Engineer: The target is a FeoA domain protein from Thermoplasmata: MQSTTAASADRGIPISLAKAGECGTVVRITGDAGTRKFLTDLGFTVGAQVQAVTDVKGSKILAVRGSRIAVDSRMASKIYFRPE

The starting minibinder is: PEEEIKTFLKSSKILKKLYIIFLEALKEGENKEEILEALENTIEKYKKRVKESKNEKLRKKMIKALDRMLEFIEKEEKKAEQ

Structure prediction before any mutation:
């Protein structure tokens, strides 16, 4: 029996797929350099704790670094987190 | 006041998305306060990035539009706190 599920968990999942209330740690930011810088400026850095608070018409409200931040679905798909 | 925001929104995709989220927050019940707080925080961080722009006229126009959005959000936050 292979641990293929464990390998997927190590890469994380896009936070766009997170359920409301789900917490985790940012493991990867993707996208072009401008996008990655913008997400980093918002507080999404590797190792940051993040919580999916709620969804709004395909956008997400995320809690990170003590603040709630709104990101659209495209940006949320570029933030990978490991659920706790 | 809405016309100023709408005119400015023609030139910025990110501001359009924030405004759409704001309009959806006006329909929300129990999530309204959380959504408005997130919008305020996001706009403030975007303002900080805009202040780094070297184009003074564009920077001033952007800041003015963002401040108008914050005024609307703060007004709604006062209602939500009751």
């Amino acid at each position: 029996m292979q641990s293929t599920t464990a390998a997927s968990a190590d890469r994380g999942i896009p936070i766009s797929l997170a359920k409301a209330g789900e917490c985790g740690t940012v493991v990867r930011i993707t996208g072009d350099a401008g996008t990655r810088k913008f997400l980093t400026d918002l507080g999404f850095t590797v190792g940051a704790q993040v919580q999916a608070v709620t969804d709004v018409k395909g956008s997400k409200i995320l809690a990170v670094r003590g603040s709630r931040i709104a990101v659209d679905s495209r940006m949320a798909s570029k933030i990978y987190f490991r659920p706790e | 006041p809405e016309e100023e925001i709408k005119t400015f929104l023609k030139s910025s995709k990110i501001l359009k998305k924030l405004y759409i989220i704001f309009l959806e927050a006006l329909k929300e019940g129990e999530n309204k306060e959380e959504i408005l707080e997130a919008l305020e925080n996001t706009i403030e961080k975007y303002k900080k990035r805009v202040k780094e722009s070297k184009n003074e006229k564009l920077r001033k126009k952007m800041i003015k539009a963002l401040d108008r959005m914050l005024e609307f959000i703060e007004k709604e936050e006062k209602k939500a706190e009751q």

Where does it sit?

Analyst: Its second helix lies across the target's Ile61 and Arg68 to Ala70 strands, reaching helical Phe38 and Leu42. Its first helix meets target Val56, Lys57, Ser59 and Asp72. All structures and binding outcomes here are computed, not measured. Each variant is compared with the template, the best design so far.

Engineer: What about L39R, N41S and K45Y, in the second helix? Leu39 grazes target Ala70, Asn41 hydrogen-bonds to Arg68's backbone, and Lys45 lies against Leu42 and Ile69.

Analyst: Predicted affinity is much lower, with no reliable docking. Serine may be too short for that bond, but no swap is isolated.

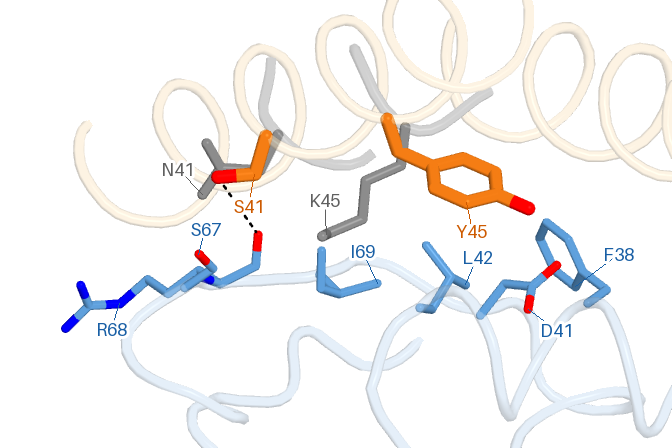
K45Y and N41S near target Leu42, Arg68 and Ile69, with old side chains gray, new ones orange and target residues blue. Here and below, any dashes link polar atoms that lie close in one sampled model; the discussion ignores those that don't recur across predictions.

Engineer: And I14L, in the first helix? Ile14 has no steady target contact.

Analyst: Predicted affinity is about the same, so the template stays. Leucine reaches target Phe38, apparently to little effect.

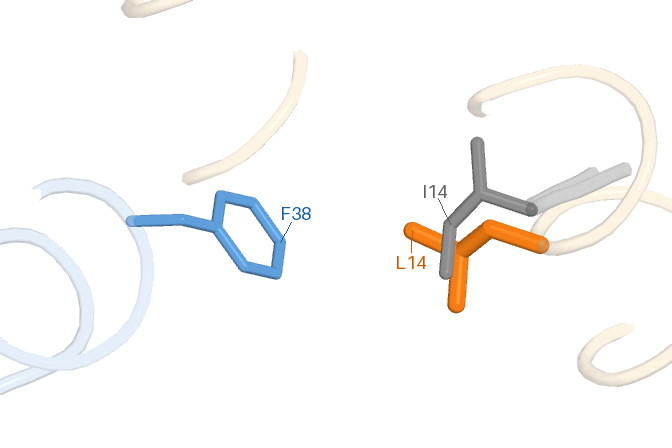
I14L beside target Phe38.

Engineer: F22L with R49K? Phe22 has no stable contact, and Arg49 rests on target Phe38.

Analyst: Predicted affinity is much higher, and this becomes the template. Leu22 still makes no lasting contact, while Lys49 meets target Asp41, a suitable partner for a positive side chain. Binder Ile14, Lys17 and Ile21 gain target Phe38, Met75 and Ala70 respectively. Better hydrophobic seating may explain the gain, though neither swap can take sole credit.

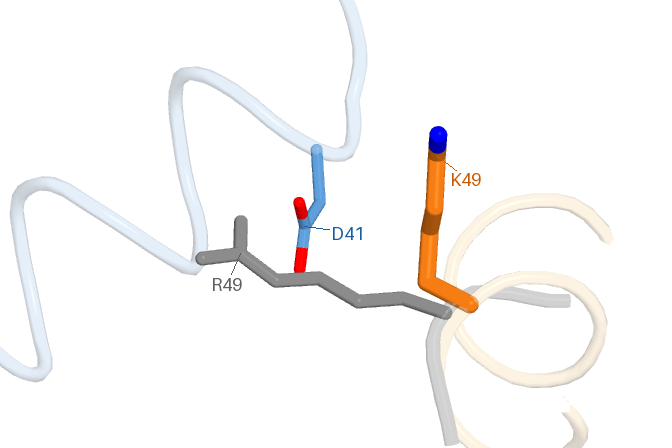
R49K beside target Asp41, with the old binder overlaid on the new pose.

Engineer: E28D? Glu28, in the first helix, leans on target Val56.

Analyst: Predicted affinity is lower. Aspartate, one carbon shorter, loses that contact, and the pose shifts, undoing the first helix's recent gains. Reach probably matters here.

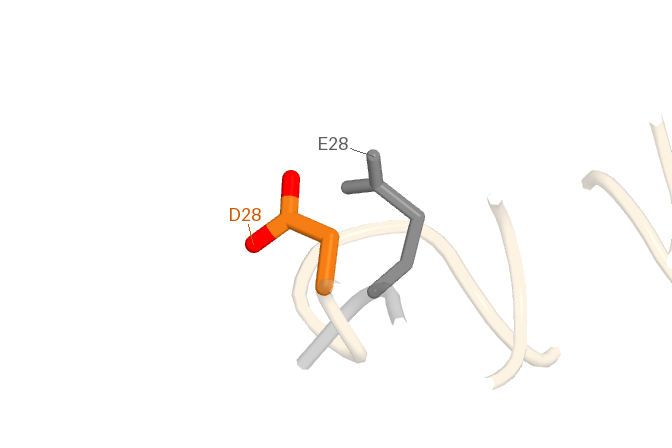
E28D, with the old binder overlaid on the new pose.

Engineer: What does I14L do on this template, where Ile14 touches target Phe38?

Analyst: It gives much lower predicted affinity. Leucine keeps Phe38, but the binder moves, and its Ile21 leaves target Ala70 and Val71. The different branching may fit this particular arrangement poorly.

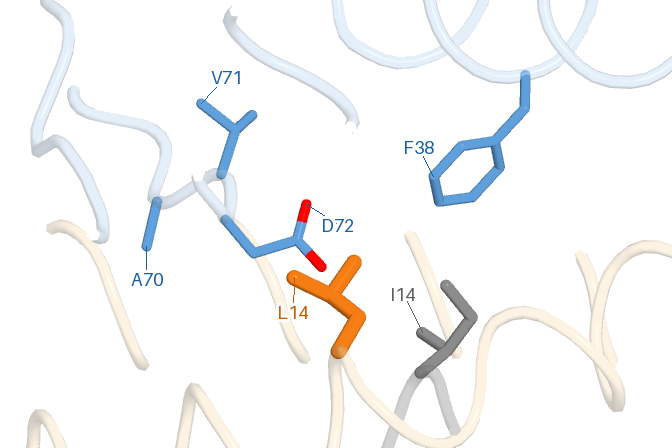
I14L with target Phe38 and Ala70 to Asp72, the old binder overlaid on the new pose.

Engineer: K49Y? Lys49 sits against target Asp41.

Analyst: Predicted affinity is far lower. Tyrosine contacts target Phe38 instead, and the first helix slips from Met75 and Ala70. An uncharged ring may be a poor replacement beside the acid.

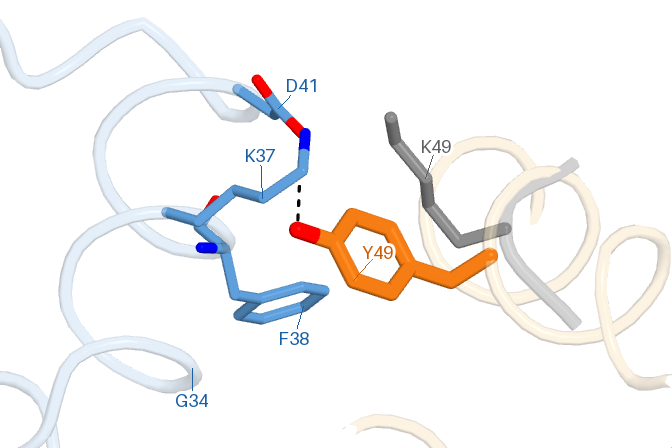
K49Y near target Phe38 and Asp41, the old binder overlaid on the new pose.

Engineer: I21Y? Ile21 covers target Ala70, Val71 and Asp72.

Analyst: Predicted affinity is essentially unchanged, and the template stands. In a shifted pose, tyrosine hydrogen-bonds to target Lys57's backbone. Binder Lys10 gains a salt bridge to target Asp32 while Lys17 loses its own to Asp72, so gains and losses may cancel.

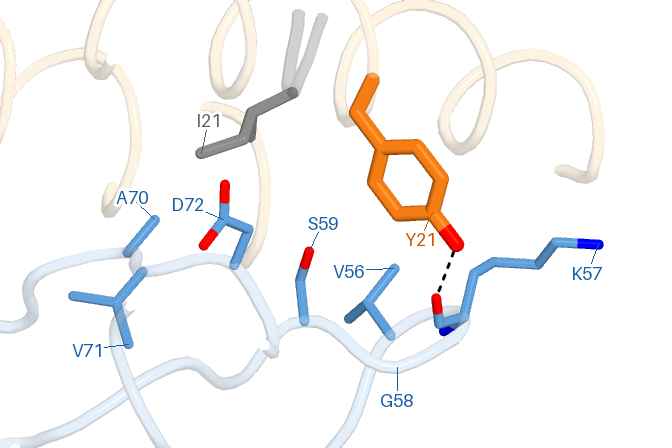
I21Y among target Lys57 and Ala70 to Asp72.

Engineer: K17M, E34N and K45L together? Lys17 pairs with target Asp72 and touches Met75. Glu34, in the second helix, pairs with Arg68 and touches Ile61. Lys45 contacts Leu42.

Analyst: Much lower predicted affinity follows. The pose changes: Met17 meets target Val71 and Asp72, Asn34 touches Arg68, and Leu45 covers Leu42 and Ile69. The lost salt bridges may contribute, but the effects can't be separated.

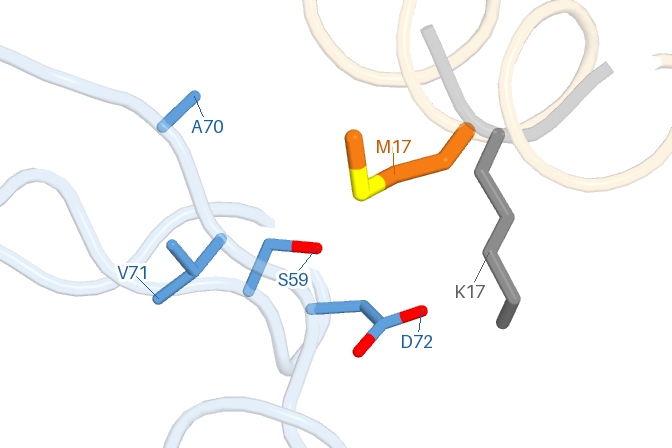
K17M near target Val71 and Asp72, the old binder overlaid on the new pose.

Engineer: I14V with K49N? Ile14 is on target Phe38, and Lys49 on Asp41.

Analyst: Predicted affinity is far lower. As the binder shifts, Val14 moves to target Met75 and Asn49 hydrogen-bonds to Asp41. That bond evidently doesn't offset the other changes, and either shortened side chain could be responsible.

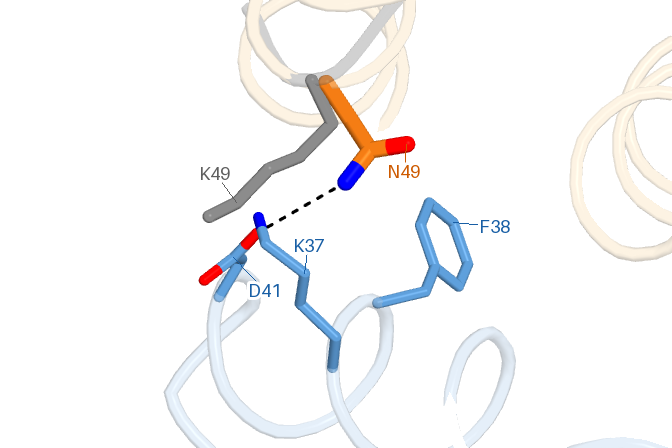
K49N near target Asp41, the old binder overlaid on the new pose.

Engineer: E28M, where glutamate contacts target Val56?

Analyst: Predicted affinity comes out much lower. Methionine only brushes Val56, and binder Ile21 loses target Ala70 and Val71. Taken with the aspartate result, this suggests both length and charge matter near target Lys57.

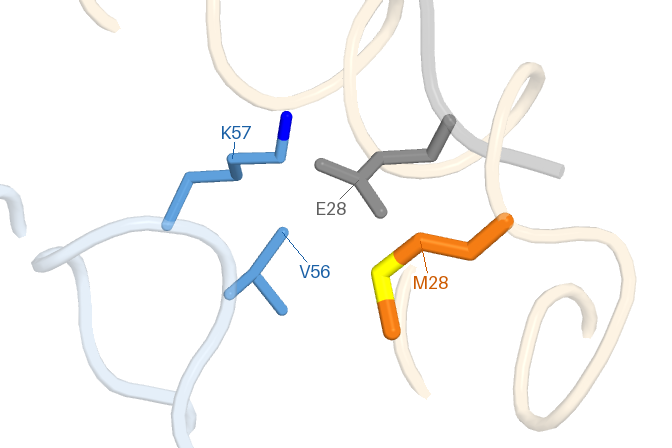
E28M beside target Val56 and Lys57.

Engineer: E34Q? Glu34 touches target Ile61 and forms a salt bridge with Arg68.

Analyst: Predicted affinity is lower. Glutamine still touches Arg68, but the pose shifts. Since the shape is similar, the missing charge is the likely cause on this template.

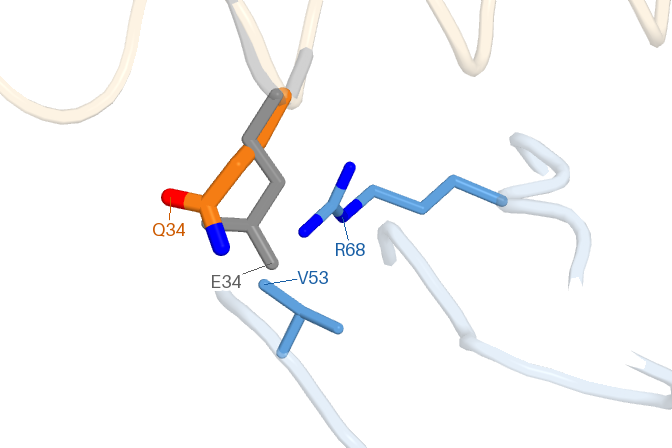
E34Q beside target Arg68, the old binder overlaid on the new pose.

Engineer: I35F, L39W and T42V, along the second helix? Ile35 contacts target Val56 and Ile61, and Leu39 contacts Ala70. Thr42 touches Leu42 and Ile69 and hydrogen-bonds to Ala70's backbone.

Analyst: Predicted affinity is far lower, and the binder's placement is uncertain. The rings may crowd the strands, and valine lacks threonine's hydroxyl, but any of these could be the cause.

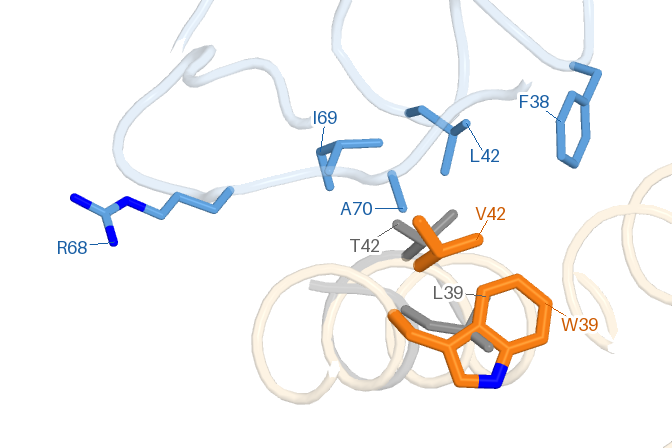
T42V and L39W near target Leu42, Ile69 and Ala70.

Engineer: I35N alone, replacing the isoleucine against target Val56 and Ile61?

Analyst: Predicted affinity is much lower, with no trustworthy pose. A polar amide probably suits this greasy patch badly.

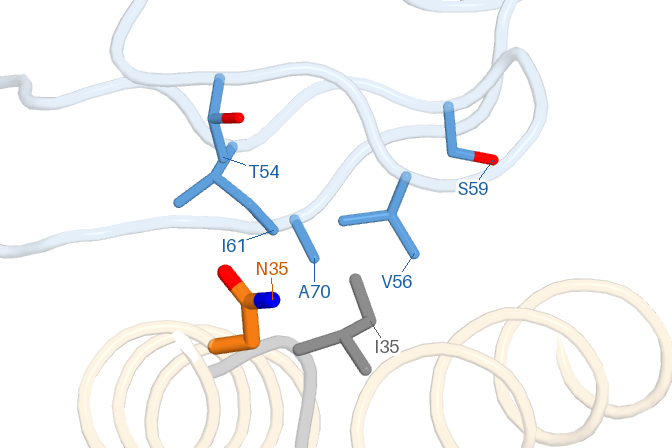
I35N near target Val56 and Ile61.

Engineer: K45V? Lys45 lies along target Leu42.

Analyst: The variant has far lower predicted affinity. Valine keeps Leu42, yet the binder shifts off target Met75. The local contact doesn't explain this, though valine's short reach or weak helix preference might.

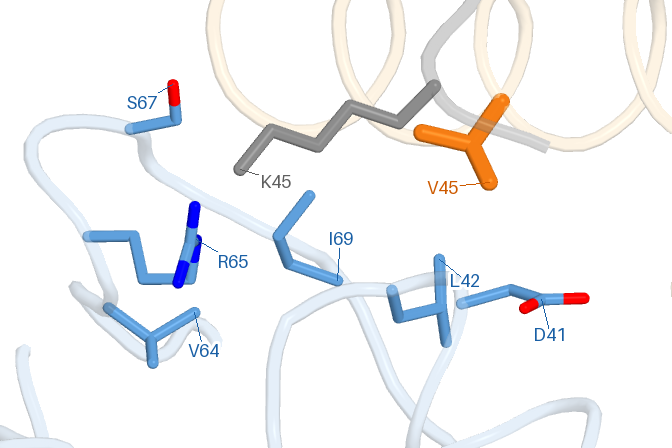
K45V near target Leu42 and Ile69.

Engineer: I14V, I21R and A38I? Ile14 touches target Phe38, and Ile21 spans Ala70 to Asp72. Ala38, in the second helix, nestles against Ile61, Arg68 and Ala70.

Analyst: Predicted affinity is much lower, and no dependable complex emerges. Isoleucine may be too bulky for alanine's niche, although the other swaps confound that reading.

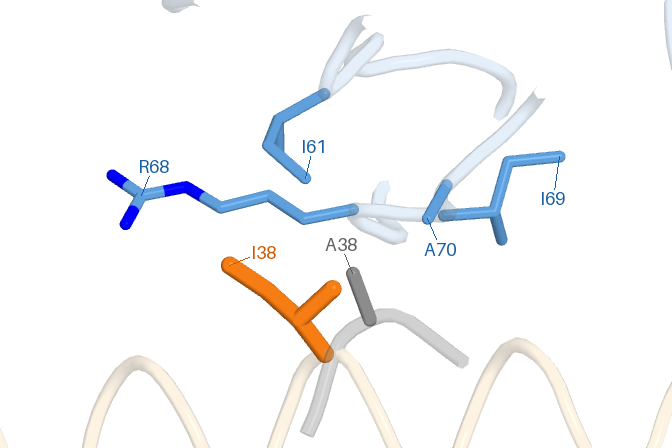
A38I facing target Ile61 and Arg68 to Ala70.

Engineer: L39F with K49Y? Leu39 meets target Ala70, and Lys49 meets Asp41.

Analyst: Predicted affinity is far lower. Phe39 keeps target Ala70 and Tyr49 touches Lys37 and Asp41, while binder Ile21 loses its hold on Ala70. K49Y alone is already costly, so this says little about phenylalanine.

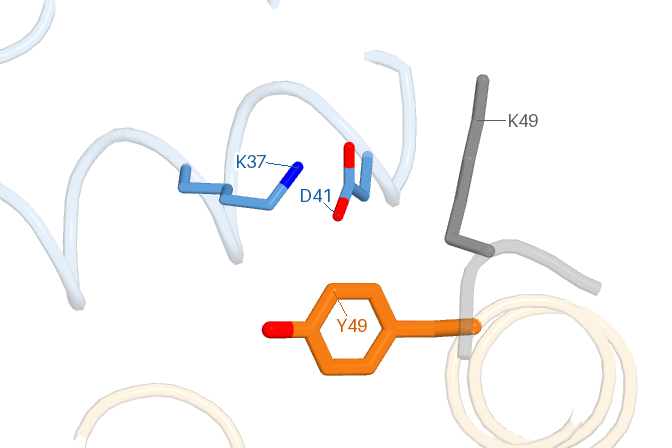
K49Y beside target Lys37 and Asp41.

Engineer: L18F, A38G and K49T? Leu18, in the first helix, skims target Phe38. Ala38 sits against Ile61, Arg68 and Ala70, and Lys49 against Asp41.

Analyst: The result is much lower predicted affinity. Gly38 makes a backbone hydrogen bond with target Ala70, but Phe18 and Thr49 have no persistent contacts. Lost packing or glycine's flexibility could contribute, with no single swap established as the cause.

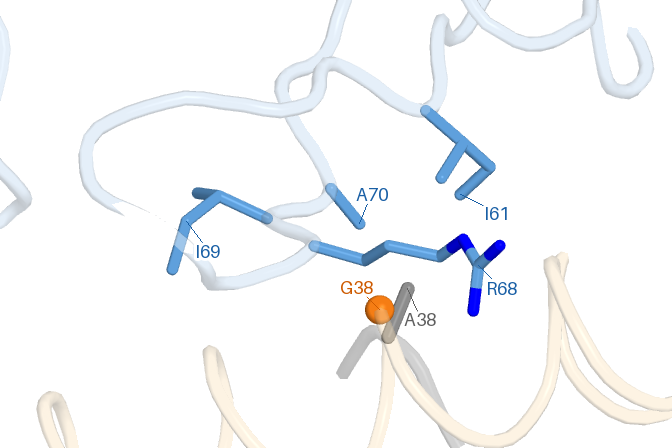
A38G facing target Ile61 and Arg68 to Ala70.

Engineer: S11R, I21K and A25L, in the first helix? Ser11 and Ala25 have no steady contacts, and Ile21 covers target Ala70 to Asp72.

Analyst: Predicted affinity is higher, making this the template. Arg11 lies across target Gly34, Lys37 and Phe38 and forms a salt bridge with Asp41. Leu25 reaches Val56 and Lys57, while Lys21 hardly engages the target. Binder Lys10 also pairs with target Asp32, though Lys17 loses Asp72. The wider grip plausibly helps, but the credit belongs to the set.

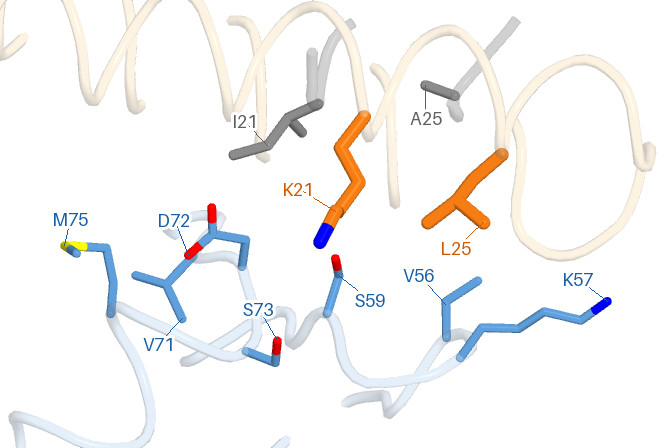
I21K and A25L near target Val56, Lys57 and Asp72.

Engineer: And I14L here, where Ile14 touches target Thr35, Phe38 and Met75?

Analyst: Predicted affinity is higher, so the swap is kept. Leucine contacts target Thr35 and Phe38, while binder Glu34 loses its salt bridge to Arg68. The contacts don't explain the gain. The same swap has been neutral, harmful and helpful, so its effect appears to depend on the surrounding residues.

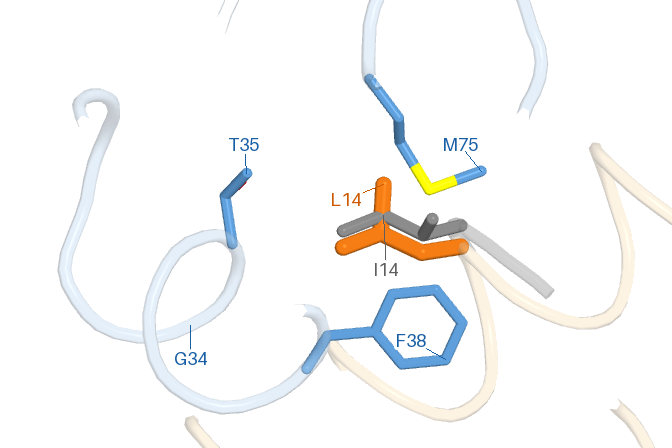
I14L near target Thr35, Phe38 and Met75.

Engineer: Which design is best overall?

Analyst: That last variant, carrying S11R, I14L, I21K, F22L, A25L and R49K. Its modelled interface is confident, and its predicted affinity is much higher than the starting design's.

Its sequence is: PEEEIKTFLKRSKLLKKLYIKLLELLKEGENKEEILEALENTIEKYKKKVKESKNEKLRKKMIKALDRMLEFIEKEEKKAEQ

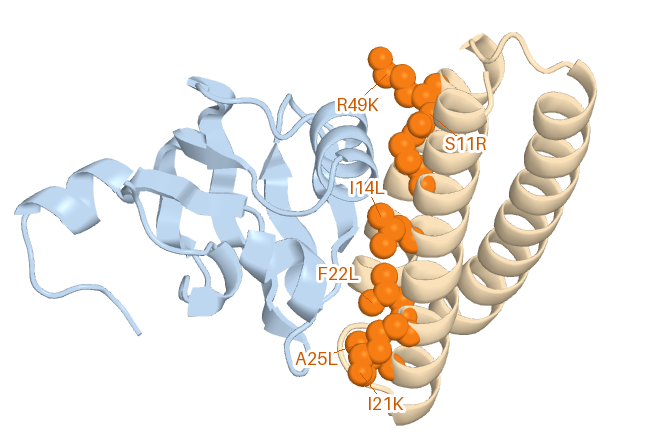
The final complex, with the target pale blue, the binder pale orange and side chains that differ from the start as orange spheres.

Engineer: So what does this target want from a binder?

Analyst: The predictions favor hydrophobic cover for its helix and strands, bordered by matching charges. In the binder, Leu14, Leu15 and Tyr46 gather around target Phe38, Leu18 covers Ala70 to Asp72 and Met75, and Leu25 and Ile35 meet Val56. Small Ala38 fits against target Ile61 and Ala70, while Asn41 and Thr42 hydrogen-bond to the strand backbone at Arg68 and Ala70. Several of these roles rest on contacts or combined swaps alone.

Around that core, they favor positive binder side chains facing target acids: Lys10 at Asp32, and Arg11 and Lys49 at Asp41. Binder Glu28 and Glu37 pair with target Lys57 and Arg68, and long Lys45 lies over Leu42 and Ile69.

In the binder, they disfavor polar asparagine at 35, valine at 45, tyrosine at 49, aspartate or methionine at 28, and glutamine at 34. Extra bulk at 38 and 39 is suspect, though seen only in combinations. Position 21 appears more tolerant, and the choice between isoleucine and leucine at 14 is best judged afresh on each template.